# An antibody Fv against a helical face of an ABM domain

A methionine lies amid the helical face of this target, an ABM domain-containing protein, with leucine, alanine and proline nearby and charged side chains on either flank. The binder is an antibody Fv. Every structure and binding outcome here is computed, and nothing has been measured.

Target sequence: MILVVFEAVPTEIGRQTYLEHAAMLGPRLDGVDGFVSVERYENLARPGHLLSLSTWQDMAAVDAWRRDDGHRMAQAVGRSGVFADYRLRIATTLRDYGLNRRAEAPADAL

Starting Fv: VH: EVQLVQSGAEVKKPGSSVKVSCKASGYTFTRSVIHWVRQAPGQGLEWIGYIIVEYDLTKYAQKFQGRVTLTSDKSTSTAYMELSSLRSEDTAVYYCARNLLGYFAMGVWGQGTTVTVSS VL: DIQMTQSPSSLSASVGDRVTITCRASEHVDFLLSWYQQKPGKVPKLLIYNADYLEEGVPSRFSGSGSGTDFTLTISSLQPEDVATYYCQHSKSGTYTFGQGTRLEIK

Here is the predicted structure of the unmutated complex.
């Protein structure tokens, strides 16, 4: 499983534009082979600072999404003043467990 | 099949309000942006505003700011446009339209609702 | 507000003619331009999005071009069923403005 972590600081006027692009891209993501999920969060201590967390089966799926024409168009528009700052990180999942999903939990996890 | 079905024609007096409905079917309603567009007799198309259903987020054309309210009801897959303080120049056909999924264009249109404002 | 100006306001052409309709934006709208067809008594129908992408089911005689401020809709060989009013529309910065329309008739 691959995680893509996108941290974004939209400009004041760019927030509406960002959410419009997110709504536009959502249906395209549903059709991407290897896409698993996406969730969006706001930083509690820094209102307006956003995080998008998406989950993918493998890097081939992530690369196919990066080459998508609609996604590339949205990225070009985003670089034109929608964000004051952003950071993108791509990571491999080492463990995946939760309150009730315990198979990959370390032996000393509560 | 994707469809947008609007409420029936309305005749209104100046100063009143109208609420037009737009029921969506054939797709996941929360995955859409619903636009409202009007066309006065013999005139062109005029954008009123949109609602991003997933986020309940609206934007209005400046001309309509303060008179229009766009809402949606996810349980019935229905979008609404309410226009207040009606005038004779608000006489028009009112359309709802869903974005072409993945794009900003208006890909699917409702049949239109005629609103007539006369004294 | 970004204003959209179409030219001409109306035109007549013969079946088989090449028809061009232009749309000018008052500010740069990138490729965020769509074209719509509205036949008499019908609801609008999307023809072109993102300046030059043809919508599914639209005949290949329709094409779009341009970017920035100057855009063109072309009908390569006019057919009788193309009698309609054509509208351009930008979607820059979350606002959506239509041109005033171009009425196309057959001679």
């Amino acid at each position: 499983m691959i995680l893509v972590v996108f941290e974004a600081v939209p400009t004041e006027i760019g927030r509406q534009t960002y959410l419009e692009h997110a709504a536009m891209l959502g249906p395209r993501l549903d059709g991407v082979d290897g896409f698993v999920s996406v969730e969006r969060y706001e930083n509690l201590a820094r209102p307006g600072h956003l995080l998008s967390l998406s989950t993918w089966q493998d890097m081939a799926a992530v690369d196919a999404w990066r080459r998508d024409d609609g996604h590339r168009m949205a990225q070009a528009v985003g670089r034109s003043g929608v964000f004051a700052d952003y950071r993108l990180r791509i990571a491999t999942t080492l463990r995946d467990y939760g309150l009730n999903r315990r198979a990959e939990a370390p032996a000393d996890a509560l | 099949e994707v469809q947008l079905v609007q409420s029936g024609a309305e005749v209104k007096k100046p100063g009143s309000s109208v609420k037009v409905s737009c029921k969506a079917s054939g797709y996941t309603f929360t995955r859409s942006v619903i636009h409202w567009v009007r066309q006065a007799p013999g005139q062109g198309l005029e954008w009123i505003g949109y609602i991003i259903v997933e986020y309940d987020l609206t934007k209005y054309a400046q001309k309509f700011q303060g008179r229009v309210t766009l809402t949606s009801d996810k349980s019935t897959s229905t979008a609404y446009m309410e226009l207040s303080s009606l005038r004779s120049e608000d006489t028009a056909v009112y359309y709802c339209a869903r974005n072409l999924l993945g794009y900003f264009a208006m890909g699917v249109w409702g049949q239109g609702t005629t609103v007539t404002v006369s004294s | 507000d970004i204003q959209m100006t179409q030219s001409p306001s109306s035109l007549s052409a013969s079946v088989g003619d090449r028809v061009t309709i232009t749309c000018r934006a008052s500010e740069h709208v990138d490729f965020l331009l769509s074209w719509y067809q509205q036949k008499p008594g019908k609801v609008p129908k999307l023809l072109i999005y993102n300046a030059d992408y043809l919508e599914e089911g639209v005949p290949s005689r329709f094409s779009g071009s341009g970017s920035g401020t100057d855009f063109t809709l072309t009908i390569s060989s006019l057919q009788p069923e193309d009698v309609a009013t054509y509208y351009c529309q930008h979607s820059k910065s979350g606002t959506y403005t239509f041109g005033q329309g171009t009425r196309l008739e057959i001679k």

Binder residues carry H: or L: for the heavy or light chain, and target residues have no prefix. Numbering runs sequentially along each chain. Each mutant is compared with its parent, the best design so far.

## CDR-H3 and the surface around Met24

What does H:Gly102→Glu + L:Ser93→Gly do to the starting design? It is predicted to impair binding. In the parent, H:Gly102 forms a backbone hydrogen bond with the backbone of Met24, while L:Ser93 only grazes Thr17. The mutant cannot be placed reliably, so its contacts are unknown, but so close a backbone approach may leave little room for glutamate.

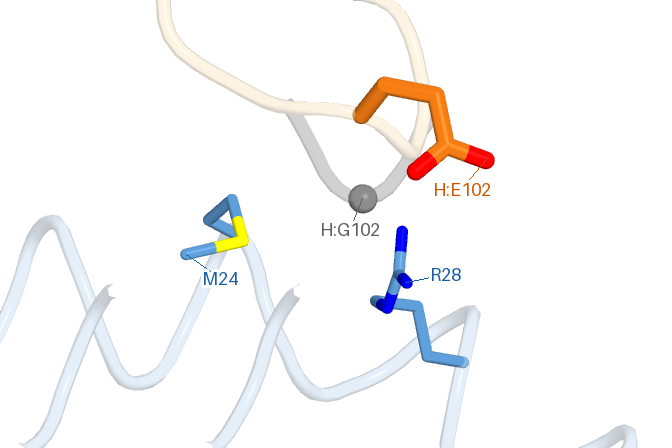
H:Gly102→Glu, overlaid on the parent's pose near Met24 and Arg28, with the old residue gray, the new one orange and target residues blue. Only one of the repeated predictions is pictured each time, with dashes for its possible hydrogen bonds; the discussion ignores those that don't recur across predictions.

How does H:Ile52→Gln + H:Gly102→Tyr fare? Impaired binding is predicted. H:Ile52 originally rests against Leu19 and Glu20, and the mutant has no dependable pose. Either a polar amide at that packing site or a large ring in place of glycine could be responsible.

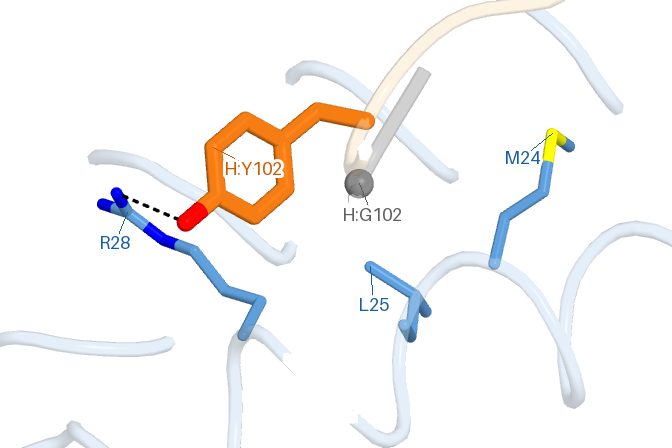
H:Gly102→Tyr beside Met24, Leu25 and Arg28.

What follows from H:Ile52→Leu + H:Leu100→Pro + H:Leu101→Pro? Predicted binding is essentially unchanged, so the parent stays. H:Leu52 covers Leu19 and Glu20 as its isomer did, and position H:100 makes no lasting contact either way. H:Pro101 keeps Pro27 and adds Arg28, and H:Tyr55 reaches Ala22, without net benefit.

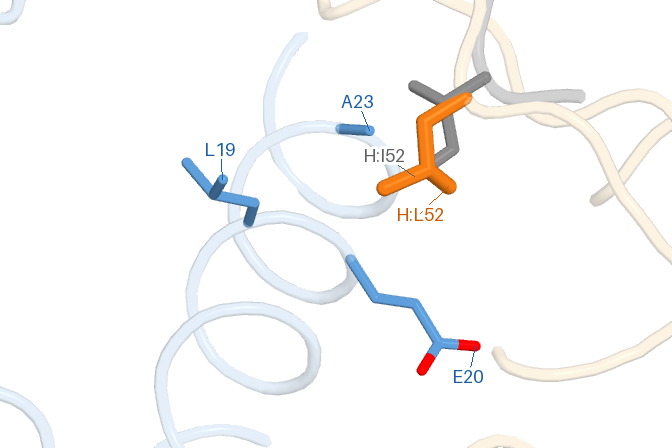
H:Ile52→Leu with Leu19, Glu20 and Ala23.

What is the effect of H:Leu57→Tyr + H:Gly102→Leu? The pair is predicted to impair binding. It alters both a leucine that lies against Leu19 and the glycine bonded to Met24. No trustworthy pose emerges to show which matters more.

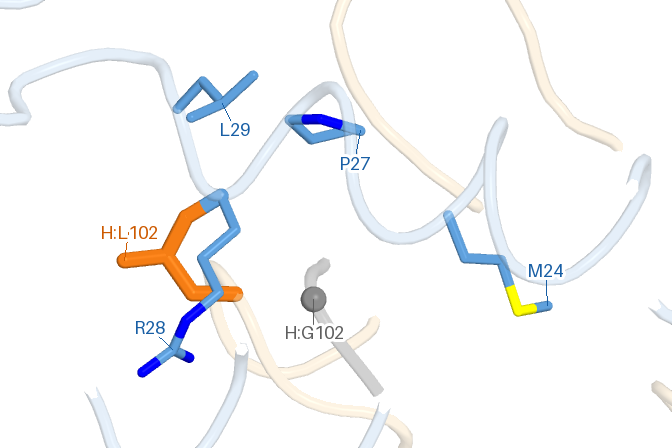
H:Gly102→Leu among Met24, Pro27, Arg28 and Leu29.

How does H:Arg31→Tyr + H:Gly102→Asn + H:Phe104→Ser compare? The prediction is impaired binding, with no settled pose. Tyrosine cannot reproduce the salt bridge from H:Arg31 to Asp30, and serine lacks the ring that H:Phe104 lays across Glu20, His21 and Met24. Any of the three substitutions could contribute.

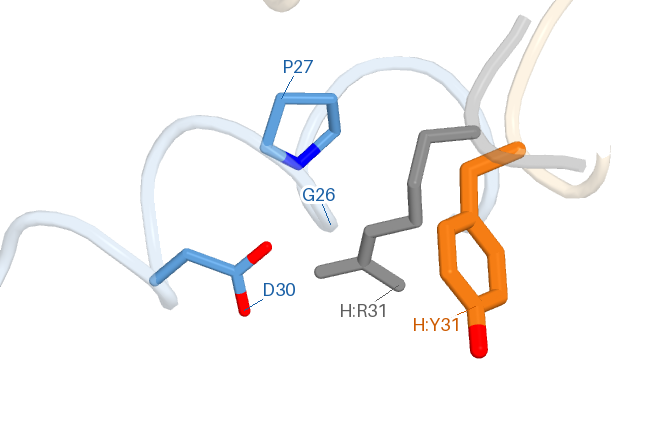
H:Arg31→Tyr, overlaid on the parent's pose near Gly26, Pro27 and Asp30.

What happens with H:Gly102→Met + L:Phe31→Leu? This mutant is predicted to impair binding. It removes the light-chain ring that meets Met73, and its own placement is uncertain. Five different replacements of H:Gly102 now share this result, suggesting a need for glycine's small size or backbone freedom, although each comes with other substitutions.

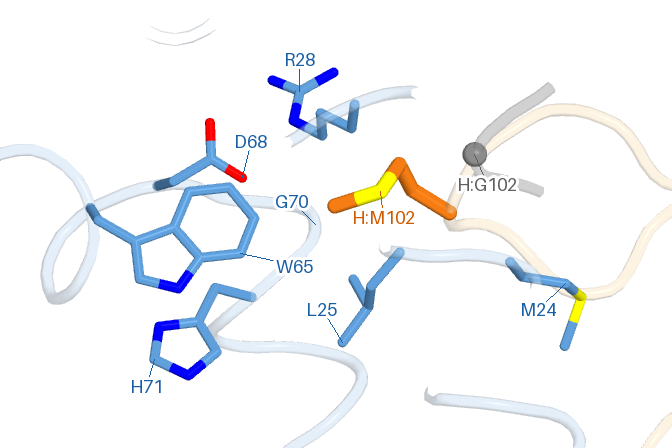
H:Gly102→Met with surrounding target residues, including Met24, Arg28, Trp65 and His71.

## CDR-H1 and the helix from Ala23 to Arg28

What does H:Val33→Ile do on its own? It is predicted to improve binding, and the mutant becomes the parent. Valine scarcely reaches Ala23, whereas isoleucine, one carbon larger, sits against it. H:Ile52 and H:Tyr55 also close in, so snugger nonpolar packing around this small residue is the likely gain. Meanwhile, H:Gly102 trades its hydrogen bond with Met24 for one with Arg28, and H:Arg31 loses its bond to the Gly26 backbone.

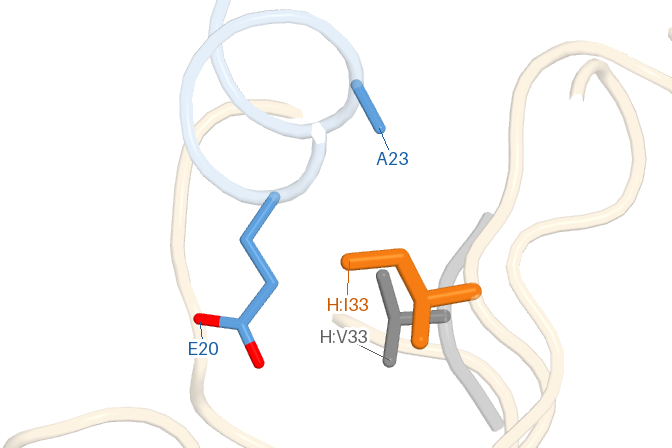
H:Val33→Ile next to Glu20 and Ala23.

How does this parent respond to H:Ser32→Gly + H:Lys59→Thr + H:Leu101→Pro? Improved binding is predicted, and all three carry forward. The pose shifts, and H:Gly32 bonds backbone to backbone with Ala23, where serine had no stable contact. H:Thr59 hydrogen-bonds to Gln16, which lysine merely leaned on, and H:Pro101 adds Arg28 to the Pro27 contact. Some other contacts with Gln16 and Arg28 disappear. No substitution can be singled out, and the same proline appeared earlier in a neutral mutant.

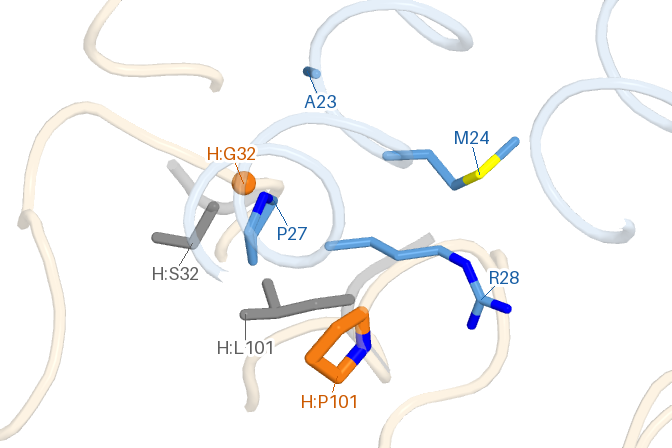
H:Leu101→Pro and H:Ser32→Gly near Ala23, Met24, Pro27 and Arg28, with the old binder overlaid on the new pose.

What comes of H:Pro101→Trp + H:Phe104→Asn + L:Phe31→Gln? Together they are predicted to impair binding severely, and no reliable pose remains. A bulky indole replaces the compact proline at Pro27 and Arg28, while polar amides replace the rings facing Met24 and Met73. Crowding and lost hydrophobic contact are both plausible.

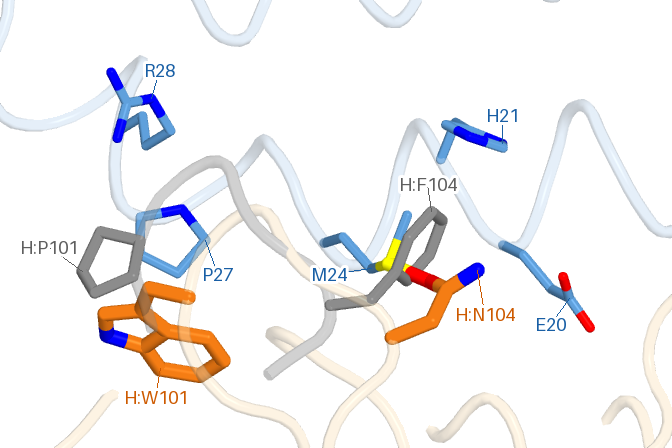
H:Pro101→Trp and H:Phe104→Asn with Glu20, His21, Met24, Pro27 and Arg28.

What does H:Ile33→Trp do on its own? It is predicted to impair binding greatly. Isoleucine contacts Ala23 and Met24, but tryptophan lies against Glu20 and Ala23, and the neighbouring backbone bond from H:Gly32 is lost. A new bond from H:Tyr103 to Arg28 does not compensate. The position seems to select by size, with valine a little short and tryptophan too large.

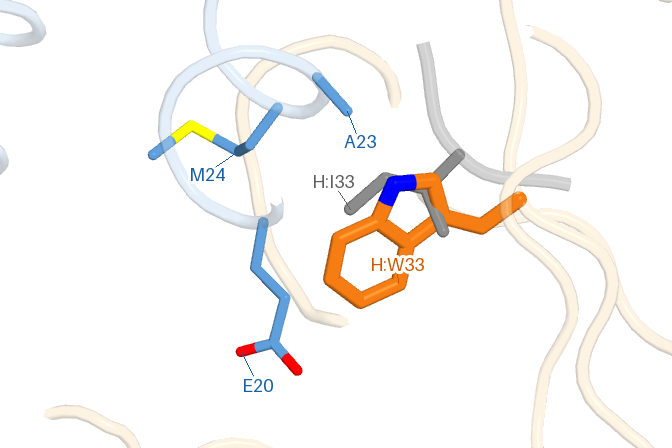
H:Ile33→Trp beside Glu20, Ala23 and Met24.

## CDR-H2 opposite Gln16, Glu20 and Arg40

How does H:Tyr55→Phe + L:Lys92→Tyr + L:Ser93→Leu fare? Strongly impaired binding is predicted. H:Phe55 still meets Leu19 but lacks the hydroxyl that bonded to Arg40. Both new light-chain residues reach Ser80, where their predecessors made little or no target contact, and H:Gly32 loses its bond to Ala23. The cost could lie in the missing bonds or the added light-chain bulk.

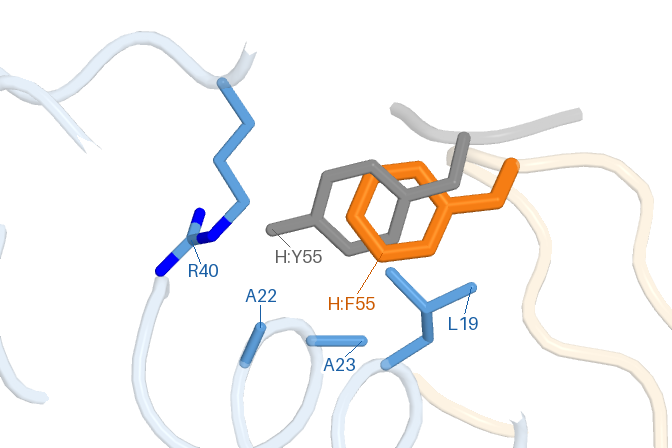
H:Tyr55→Phe with Leu19, Ala22, Ala23 and Arg40.

What is the effect of H:Arg31→Val + H:Tyr50→Ser + H:Thr59→Ile? The combination is predicted to impair binding sharply. In the parent, H:Arg31 pairs with Asp30, H:Tyr50 hydrogen-bonds to Gln16 and Glu20, and H:Thr59 also bonds to Gln16. The mutant cannot be positioned with confidence, but valine and isoleucine have no polar side-chain groups, and serine is probably too short to stand in for tyrosine.

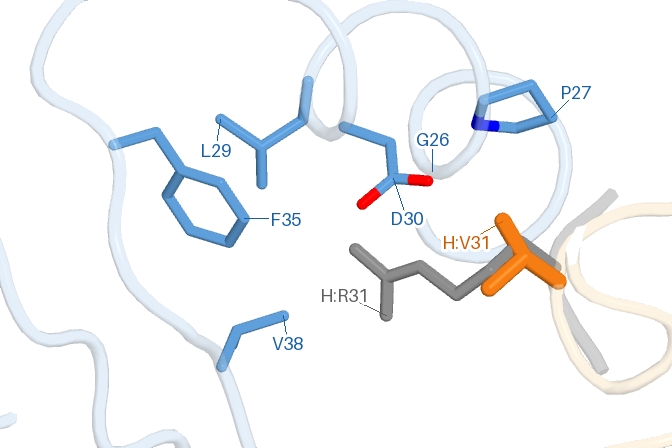
H:Arg31→Val near Gly26, Pro27, Asp30 and Phe35.

What happens with H:Tyr55→Ala + L:Tyr53→Ser? The pair is predicted to improve binding and is carried forward. H:Ala55 gives up the bond to Arg40 and only brushes Leu19, but H:Glu54 now forms a salt bridge with Arg40 and H:Ile52 settles against Leu19. L:Ser53 loses a marginal contact with Met73, and H:Arg31 no longer sits near the like charge of Arg40. Removing the heavy-chain ring may allow better charge pairing, though neither substitution is tested alone.

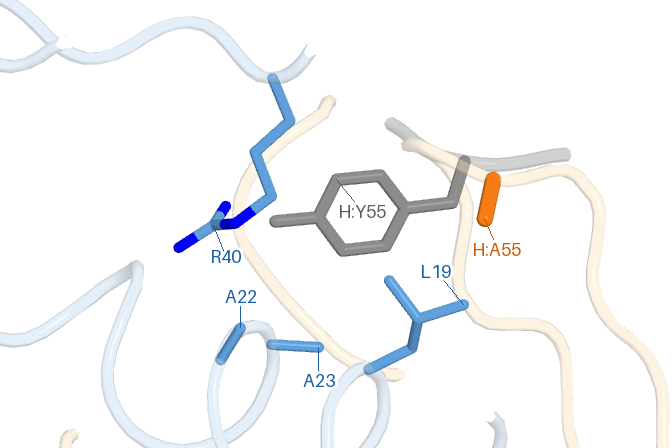
H:Tyr55→Ala with Leu19, Ala22, Ala23 and Arg40.

How does this parent respond to H:Gly32→Asp + H:Tyr50→Phe? A large impairment of binding is predicted, with no credible pose. Phenylalanine keeps the ring but lacks the hydroxyl that bonds to Gln16 and Glu20. Aspartate adds bulk and charge where glycine just skims Ala23 and Pro27, so the hydroxyl cannot take all the blame.

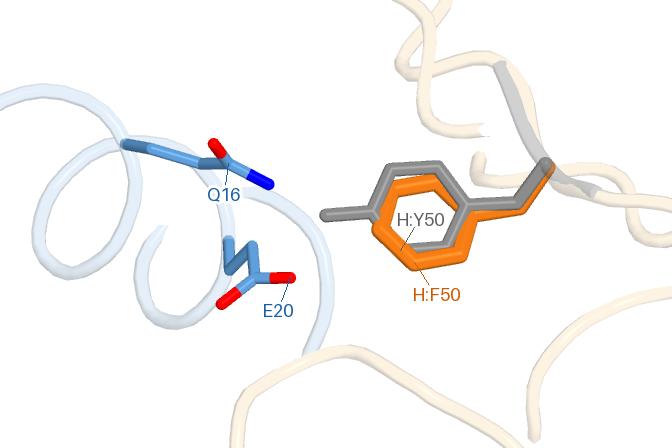
H:Tyr50→Phe, overlaid on the parent's pose beside Gln16 and Glu20.

## The Met24 patch and its charged flanks

What follows from H:Pro101→Ile + H:Phe104→Ile + L:Leu32→Phe? These substitutions are predicted to impair binding heavily. H:Ile101 retains Pro27 and Arg28, but H:Ile104 hardly reaches Glu20 and Met24 and leaves His21 behind. L:Phe32 loses leucine's contact with Ala76, and H:Ile33 parts from Met24. The thinner packing apparently outweighs a new hydrogen bond from L:Tyr96 to Glu20.

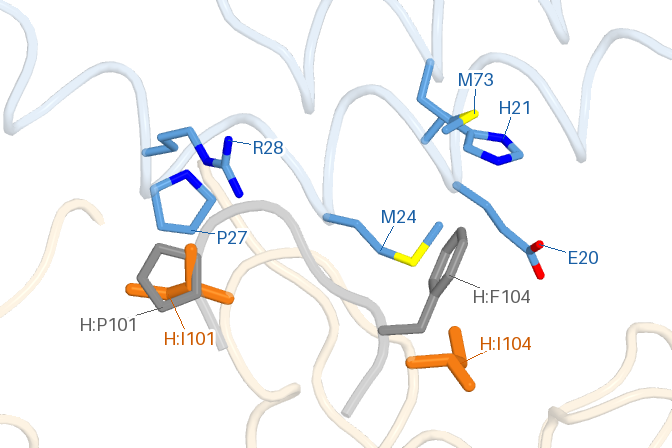
H:Pro101→Ile and H:Phe104→Ile among Glu20, His21, Met24, Pro27, Arg28 and Met73.

How does H:Gly32→Thr + H:Phe104→Tyr compare? Binding is predicted to be impaired. H:Thr32 meets Pro27 more fully than glycine did, and contacts appear elsewhere with Asp30, Arg72 and Gln75. However, H:Tyr104 loses His21 while keeping Glu20 and Met24, H:Ile33 loses Met24, and H:Ile52 loses Ala23. Gains at the rim seem a poor exchange for central packing.

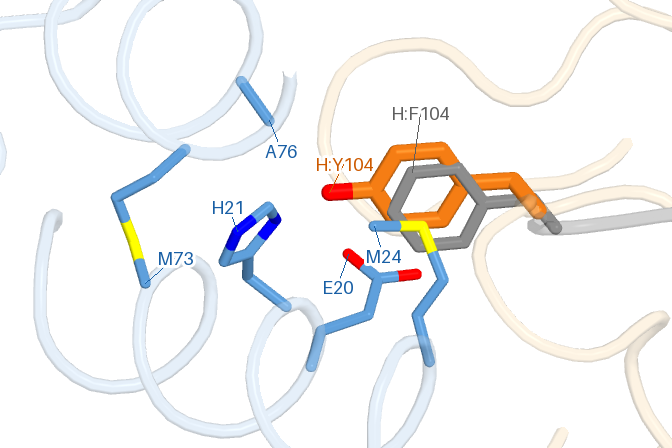
H:Phe104→Tyr with Glu20, His21, Met24, Met73 and Ala76.

What comes of H:Tyr50→Arg + H:Glu54→Gly? The mutant is predicted to impair binding. H:Arg50 forms a salt bridge with Glu20, replacing tyrosine's packing and hydrogen bond there, but Gln16 loses its bonds to both H:50 and H:Thr59. Glycine also abandons the salt bridge to Arg40. One new charge pair probably cannot repay those losses.

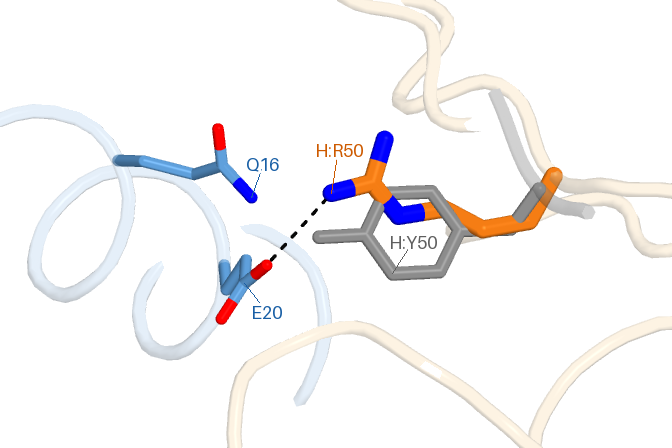
H:Tyr50→Arg beside Gln16 and Glu20.

What does H:Arg31→Lys + H:Leu57→Tyr do? Impaired binding is the prediction. H:Lys31 keeps Gly26, Phe35 and the Asp30 salt bridge and adds Pro27, while H:Tyr57 covers Gln16 and Leu19 as leucine did. H:Ile33 loses Met24, but other contacts are gained, so the contacts do not clearly explain this result.

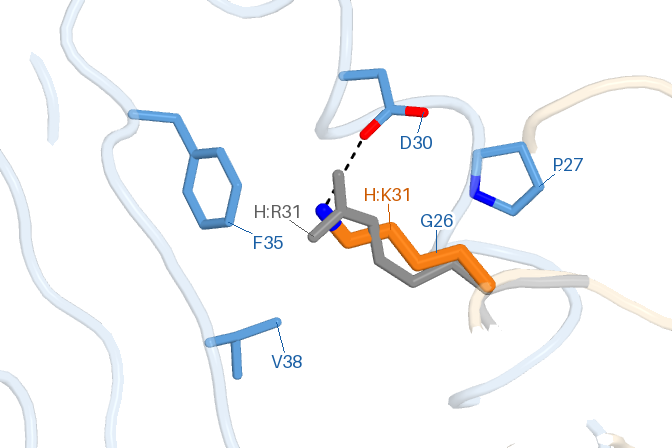
H:Arg31→Lys near Gly26, Pro27, Asp30, Phe35 and Val38.

## The whole interface

The best design carries H:Ser32→Gly + H:Val33→Ile + H:Tyr55→Ala + H:Lys59→Thr + H:Leu101→Pro + L:Tyr53→Ser. Together these are predicted to improve binding greatly over the start, with moderate confidence in the modelled interface.

Final Fv: VH: EVQLVQSGAEVKKPGSSVKVSCKASGYTFTRGIIHWVRQAPGQGLEWIGYIIVEADLTTYAQKFQGRVTLTSDKSTSTAYMELSSLRSEDTAVYYCARNLPGYFAMGVWGQGTTVTVSS VL: DIQMTQSPSSLSASVGDRVTITCRASEHVDFLLSWYQQKPGKVPKLLIYNADSLEEGVPSRFSGSGSGTDFTLTISSLQPEDVATYYCQHSKSGTYTFGQGTRLEIK

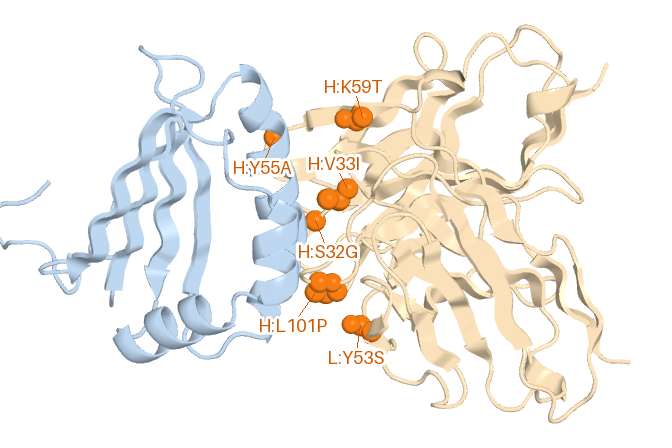
The final complex, with the target pale blue, the binder pale orange and side chains that differ from the start as orange spheres.

The predictions favor a binder that fits the helix closely, mostly through its heavy chain. At the centre, they favor a medium-sized aliphatic side chain at H:33 against Ala23 and Met24, another at H:52 over Leu19 and Glu20, and phenylalanine at H:104 across Glu20, His21 and Met24. Proline suits H:101 beside Pro27 and Arg28, and glycine appears preferable at H:102 and H:32, where the loops approach the helix. H:Asn99 adds a bond to the Met24 backbone, and L:Leu32 covers Ala76.

Around that core, the favored partners are polar: H:Arg31 for Asp30, H:Glu54 for Arg40 with a small neighbour at H:55, H:Tyr50 for Gln16 and Glu20, and H:Thr59 for Gln16.

Only the size preference at H:33 rests on single substitutions, so the rest is less certain. With that caution, the predictions argue against tryptophan at H:33, a side chain at H:102, replacing H:Phe104 or H:Tyr50, and trading central packing for extra contacts at the rim.